# Tuning a minibinder against a Neisseriaceae XAC2610-related protein

The starting design is a 67-residue minibinder that meets its target mainly through two strands and two helices. The target is an XAC2610-related protein from Neisseriaceae, possibly just one domain of it.

Target sequence: MKSFTLFALCLTAVSFANAKPARPFPYQVETIMGQDNDYAIKITHRPSGKVQIINDLAAFNAKELDLITLHDYNGDGYPDIAATDIGSYSLNGTNLYLYQPQTGQFAEANGIENMGQIEADGKGCIRVSYRINSRDYNEDRYCWEKDHWQTARKR

Starting binder: RIVIPFLLIVFKEEGDKVIASVKYKPNKGRKYEKEVSLEEGERLQNDKEAFDAFYDELIEELNELLQ

Predicted starting complex, target first:
Amino acid sequence: MKSFTLFALCLTAVSFANAKPARPFPYQVETIMGQDNDYAIKITHRPSGKVQIINDLAAFNAKELDLITLHDYNGDGYPDIAATDIGSYSLNGTNLYLYQPQTGQFAEANGIENMGQIEADGKGCIRVSYRINSRDYNEDRYCWEKDHWQTARKR
Amino acid sequence: RIVIPFLLIVFKEEGDKVIASVKYKPNKGRKYEKEVSLEEGERLQNDKEAFDAFYDELIEELNELLQ
Repeated sequence: MKSFTLFALCLTAVSFANAKPARPFPYQVETIMGQDNDYAIKITHRPSGKVQIINDLAAFNAKELDLITLHDYNGDGYPDIAATDIGSYSLNGTNLYLYQPQTGQFAEANGIENMGQIEADGKGCIRVSYRINSRDYNEDRYCWEKDHWQTARKR
Repeated sequence: RIVIPFLLIVFKEEGDKVIASVKYKPNKGRKYEKEVSLEEGERLQNDKEAFDAFYDELIEELNELLQ
């Protein structure tokens, strides 16, 4: 009895379809050990070598992977940095740092009244999910208005 | 007046005690640390009901601080 093993080399043309060009992000983003066993975010501008350190975070757990997301949260065409800390019992918090093209810096912006986990909601808007107590939580929606987050209607 | 702080809690063992390291908003940059015994620290990390009570007590404490 003979087996014919047909190696059908299925040349699936895996088209890596070119996405529309994204705005460049010439920064290296990494977490480093900060003070008091807290972590910090180190941001290096690759062309100039200039460094920004952000060390005013919610506590990083030293045993967890950093959850860094790059996305245009405020709809200005520049990627922003979201760092999500994982707390005990998965009670998470997001630190959102918006890119400021005039200064080349990443910074938090005013307008978010209650901090929690932040998710993009499209068109320069975000949702913020936060705890009222150990069991219950709410969700707020904000949209970007020039230089701050403005409370918006929930969808 | 009621303020609802965001709480992020991590437990760190320090010698013969456990430190509950707490970060909160609206004053995110501040740390608040609460020392508990090793036994209580073990309970808080492994018993959700105990943790929930501890969490709710922290909210009350932080609401007083934020006034």

The binder's first strand pairs with the backbone of target S88, and its second strand offers lysines to acidic target residues. The end of its first helix hydrogen-bonds to target Y89, while its second helix lies across target Y89, L91 and N133 to R135.

All structures and binding outcomes here are computed predictions, not assay measurements. Every edit is made in the binder, on top of the running best, which is initially the starting design.

## Trial 1: D52Q

D52, in the binder's second helix, packs against target S134 and forms a salt bridge with target R135. If the binder undergoes D52Q, its complex with the target is predicted to form less readily. The variant has no reliable pose, so its contacts are unknown. Glutamine is neutral, and losing the attraction to the arginine is a plausible cause.

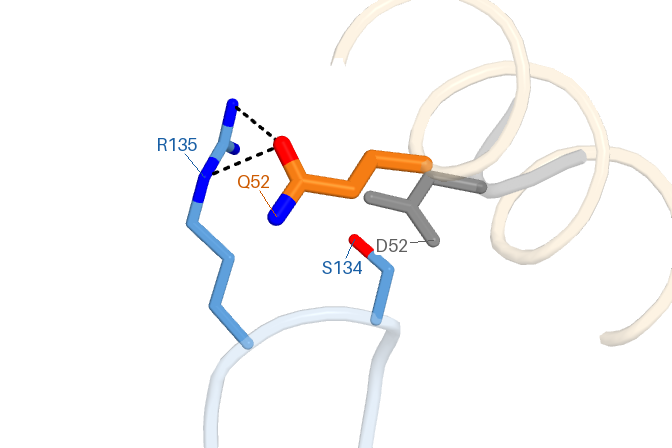
D52Q beside target S134 and R135, with the old side chain in gray, the new one in orange and target residues in blue. Only one of the repeated predictions is pictured each time, with dashes for its possible hydrogen bonds; the text follows the consensus of the predictions, so the two can differ.

## Trial 2: N46D

Binder N46, at the end of the first helix, hydrogen-bonds through its backbone to target Y89. With N46D, the prediction is that the binder may well bind less avidly. No trustworthy placement emerges. Aspartate has the same backbone, so the original contact doesn't explain this, though an added negative charge beside binder D47 could disturb the turn.

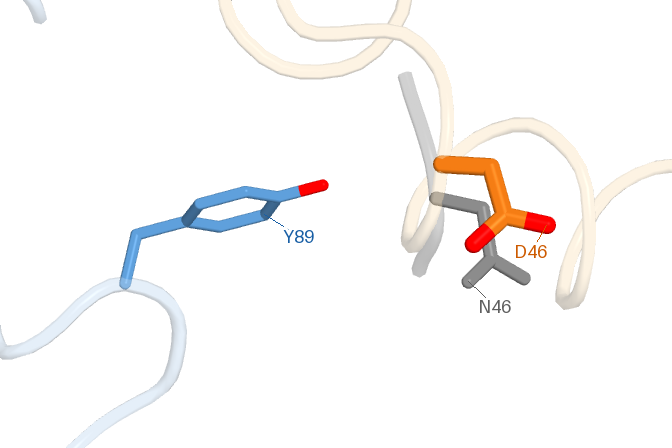
N46D near target Y89, with the variant superimposed on the earlier design's pose.

## Trial 3: D47Q

D47, in the loop between the binder's helices, also makes a backbone hydrogen bond to target Y89. If the binder takes on D47Q, its modelled engagement with the target will likely be impaired. Its position on the target is again uncertain. Aspartate often caps the start of a helix, a job glutamine does poorly, so the cost may be structural.

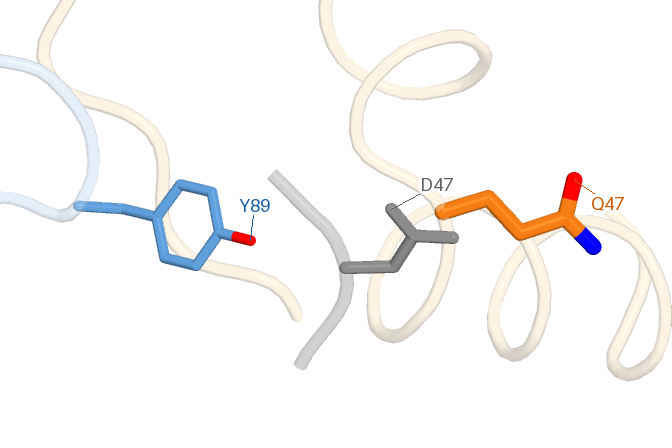
D47Q next to target Y89.

## Trial 4: K31H, F51I and D52N

Binder K31, in a loop, forms a salt bridge with target D38. On the second helix, F51 packs against target S88, Y89 and L91, and D52 contacts target S134 and R135. This variant's affinity is estimated to be lower than that of the running best, and it docks without confidence. Two salt-bridging charges and an aromatic ring go at once, so no single edit can be blamed.

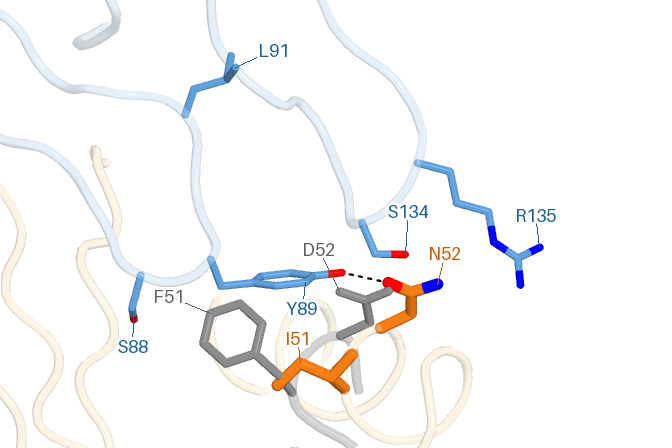
F51I and D52N among target S88, Y89, L91, S134 and R135.

## Trial 5: I4K, L44W and D56G

Binder I4 is a loop residue with no lasting target contact, L44 makes a backbone hydrogen bond to target Y89, and D56, on the second helix, hydrogen-bonds to target S134. So, this variant versus the running best: it is predicted to bind far more weakly. There is no dependable pose to inspect. Glycine removes a hydrogen-bonding side chain and tends to loosen helices, making D56G a suspect, although the other edits may contribute.

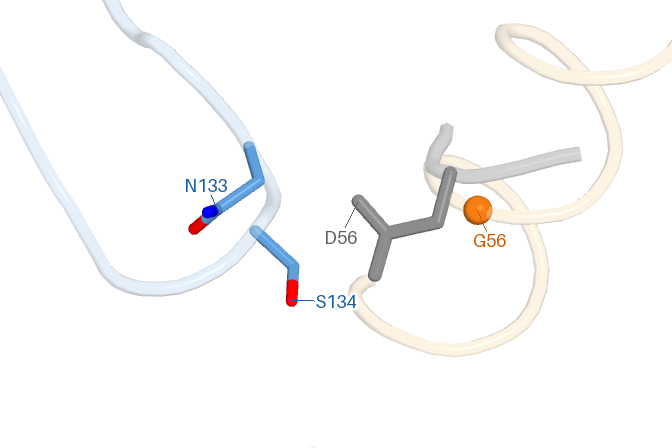
D56G opposite target N133 and S134.

## Trial 6: I9M

Binder I9, on the first strand, pairs backbone to backbone with target S88. If the binder undergoes I9M, the complex is expected to form less readily. The model cannot place this variant with confidence. Beta-branched side chains favor an extended backbone, so methionine may hold the strand less firmly in its pairing shape.

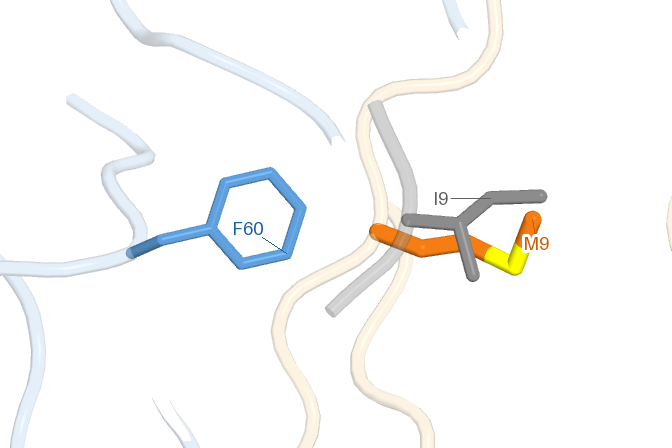
I9M with target F60.

## Trial 7: F6H, I9V and I59L

Binder F6, on the first strand, packs against target N92, G93, M115 and G116. I9 pairs with target S88, and I59, on the second helix, rests on target N133. With these edits, the binder is predicted to bind far more avidly, and all three carry forward into the new running best.

H6 keeps target M115 and G116, adds packing on L91, Y130 and R131, and hydrogen-bonds to the backbones of N92 and R131. V9, still beta-branched, preserves the strand pairing, while L59 only grazes target I132 and N133. Binder L8 also gains target N92, and binder K25 gains target I112 and N114. Histidine offers a flat ring with hydrogen-bonding nitrogens, which seems to suit a site lined with exposed backbone, but this trial cannot assign it the credit.

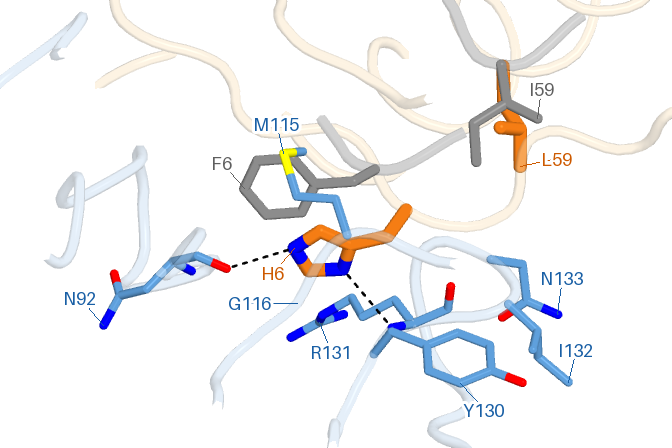
F6H and I59L with target N92, M115, G116 and Y130 to N133.

## Trial 8: F11I

Binder F11, further along the first strand, packs against target S88. If the binder takes on F11I, its predicted engagement will likely be impaired. I11 makes a backbone hydrogen bond to S88 instead of packing on it, and binder L8 loses target G87. The broad ring probably covers this loop better than isoleucine can.

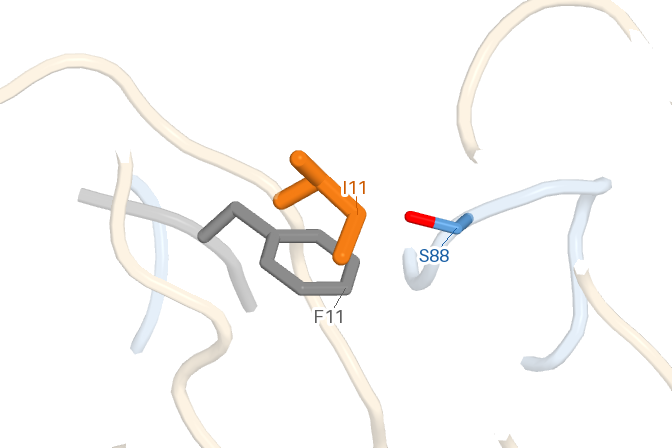
F11I beside target S88.

## Trial 9: H6N, K48I and D52N

Binder H6 holds the packing and hydrogen bonds just described. K48 packs on target Y89 and lies near the like charge of target R131, and D52 packs on target S134. This variant's affinity is estimated to be far lower than that of the running best.

N6 packs only on target M115 and Y130, with a hydrogen bond to the M115 backbone replacing those to N92 and R131. I48 and N52 keep their packing. Binder K23 gains a hydrogen bond to target N95, but binder P5, K25 and Y55 each lose a contact. The shrunken network at position 6 may outweigh any relief of repulsion at 48, though the edits are not separated.

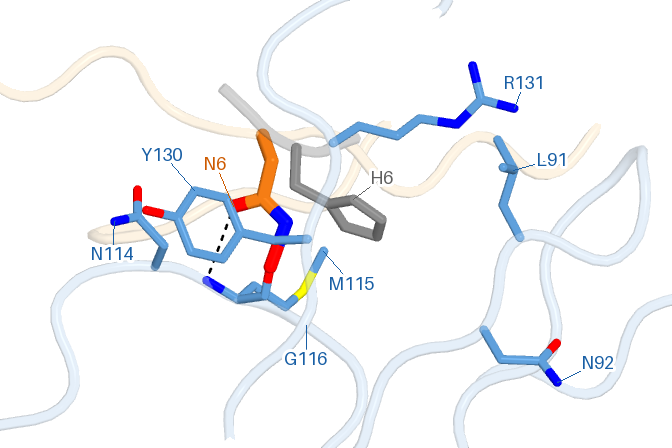
H6N among target L91, N92, N114 to G116, Y130 and R131.

## Trial 10: L8M, Y24L and L44Y

Binder L8, on the first strand, packs against target D85, G87 and N92. Y24, on the second strand, brushes target M115, and L44 bonds through its backbone to target Y89. So, this variant versus the running best: it is computed to bind more weakly.

M8 keeps D85 and N92 but not G87, L24 makes no stable contact, and Y44 retains the backbone bond. Binder H6, F11 and K25 each lose a contact too, suggesting a small shift of the strands that can't be traced to one edit.

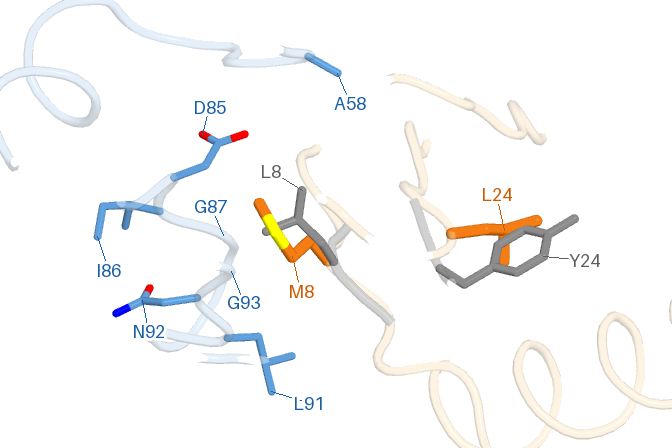
L8M and Y24L with target A58, D85 to G87 and L91 to G93.

## Trial 11: H6Y

Binder H6 packs between target L91, M115, G116, Y130 and R131 and bonds to the backbones of N92 and R131. If the binder undergoes H6Y, the complex is predicted to form less readily. Y6 packs only on target G93 and M115, without those hydrogen bonds. This single edit shows that histidine matters in the model. Taken with phenylalanine and asparagine, it suggests that the site prefers a compact, polar ring.

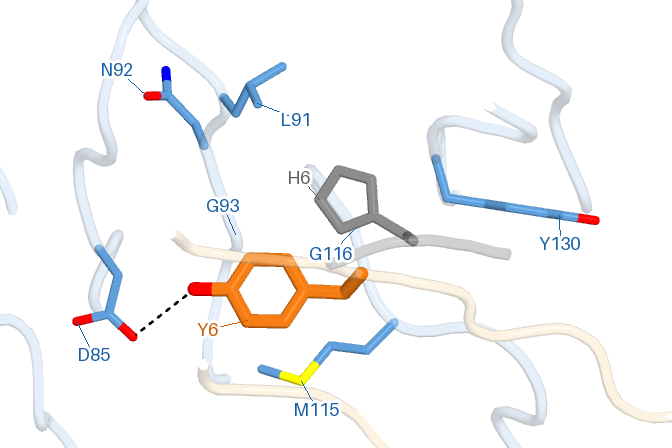
H6Y among target D85, L91 to G93, M115, G116 and Y130.

## Trial 12: V10I, D56N and L59A

Binder V10 lightly touches target A58 and I86 to S88. Binder D56 packs on target S134 and hydrogen-bonds to both its side chain and its backbone, and binder L59 skims target I132 and N133. With these edits, the model suggests the binder may well bind far less avidly.

I10 packs on target A59, but N56 only brushes target N133 and S134, the new binder alanine has no steady partner, and binder L8 loses target N92. The vanished S134 hydrogen bonds are a likely contributor, since a neutral amide is a weaker acceptor than a carboxylate.

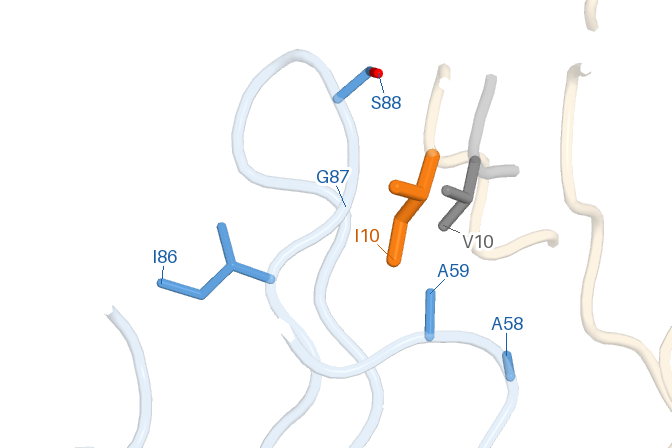
V10I near target A58, A59 and I86 to S88.

## Trial 13: D56S

Here the only change is to binder D56, with its hydrogen bonds to target S134. If the binder takes on D56S, its modelled engagement will likely be severely impaired. S56 scarcely reaches S134, and the bonds are gone. Aspartate's reach and charge both appear to matter, which fits the multi-edit variants carrying glycine or asparagine here.

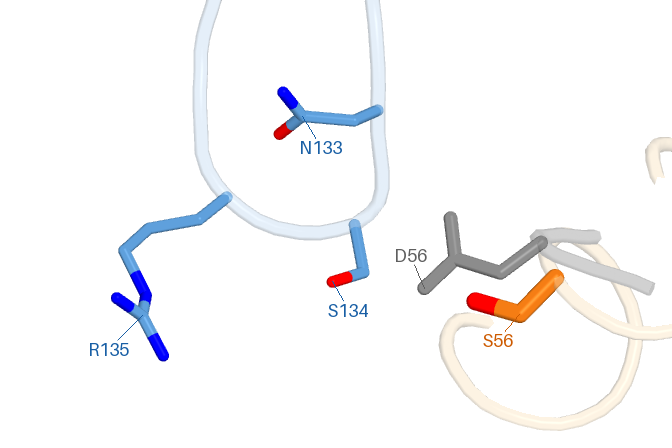
D56S facing target N133, S134 and R135.

## Trial 14: K25N

Binder K25, on the second strand, hydrogen-bonds to the backbone of target I112 and packs on N114 and M115. The K25N variant's affinity is estimated to be close to that of the running best, so the edit is not kept. N25 bonds to the target E113 backbone instead and still packs on M115. Binder K23 gains a bond to the target A59 backbone, while binder H6 loses its packing on target R131. Either polar side chain apparently serves here.

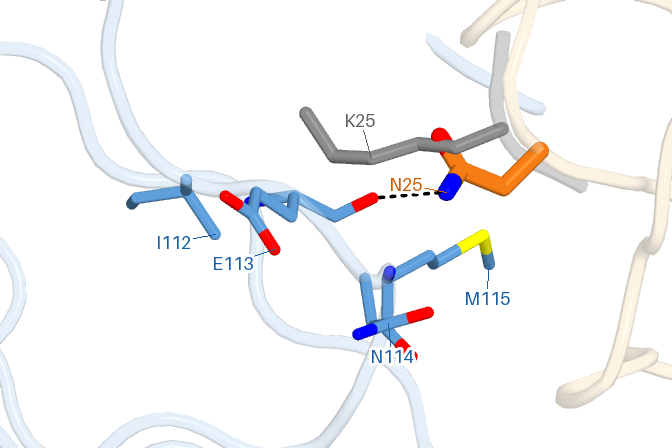
K25N alongside target I112 to M115.

## Trial 15: L8I

Binder L8 sits against target D85, G87 and N92. So, the L8I variant versus the running best: it is predicted to bind tighter, and it becomes the new running best.

I8 keeps D85 and N92 and gives up G87, as methionine did, so that contact seems dispensable. The gains lie further along the strand, where binder V10 packs on target N37, and binder F11 bonds through its backbone to N37 and packs on target F60. Binder K23 loses target A58, and K25 loses target I112 and N114. Beta-branching, which leucine and methionine lack, may settle the strand into a better fit.

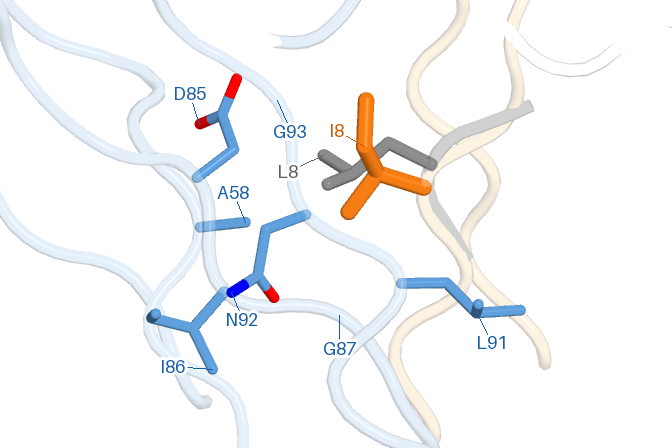
L8I with target A58, D85 to G87 and L91 to G93.

## Trial 16: Y55M

Binder Y55, on the second helix, packs against target L91, N133 and S134. If the binder undergoes Y55M, the complex is expected to form far less readily. The variant finds no convincing pose, and the edit is dropped. A rigid ring probably bridges these two target segments in a way that flexible methionine cannot.

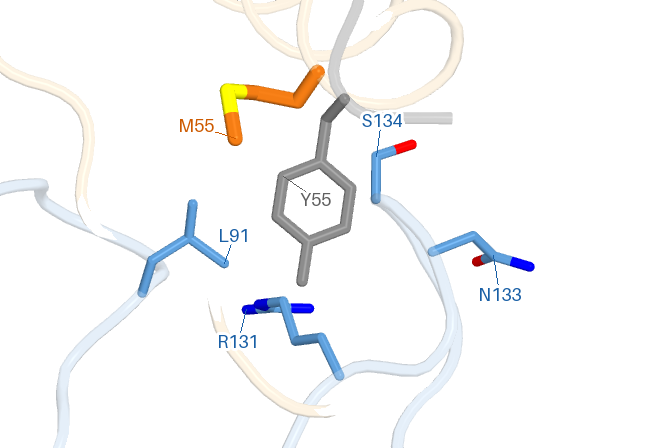
Y55M near target L91, R131, N133 and S134.

## What this target wants from a binder

The best design overall comes from trial 15 and carries F6H, L8I, I9V and I59L. Its interface is modelled with confidence, and it is predicted to bind far better than the start.

Final binder: RIVIPHLIVVFKEEGDKVIASVKYKPNKGRKYEKEVSLEEGERLQNDKEAFDAFYDELLEELNELLQ

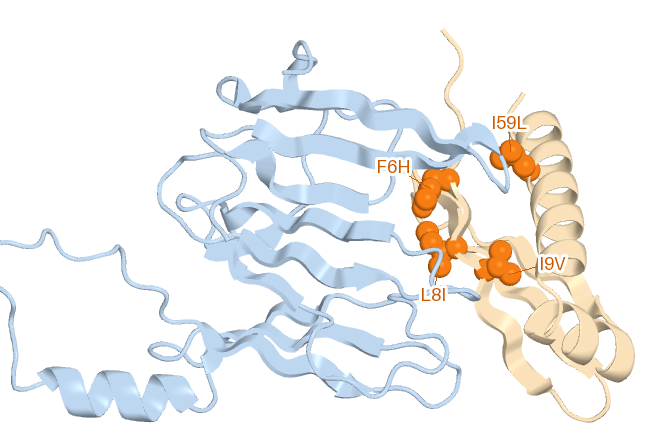
The whole final complex, with the target in pale blue, the binder in pale orange and side chains that differ from the start as orange spheres.

On the binder's first strand, the predictions favor histidine at 6, bonding to the backbones of target N92 and R131. They also favor beta-branched residues at 8 and 9, with 9 pairing to target S88, and phenylalanine at 11 against target F60 and S88.

On the second helix, they favor tyrosine at 55 across target L91, N133 and S134, aspartate at 56 for target S134, and aspartate at 52 for target R135. Binder F51 packs on target S88, Y89 and L91, and binder K23 and K31 now form salt bridges with target D85 and D56, respectively, though none of these three is tested alone. Binder position 25 accepts lysine or asparagine.

The predictions argue against neutralizing binder D52 or D56, trading away the rings at 11 and 55, or putting a larger ring at 6. They also favor keeping binder N46 and D47, in the turn that holds target Y89, even though those contacts run through the backbone.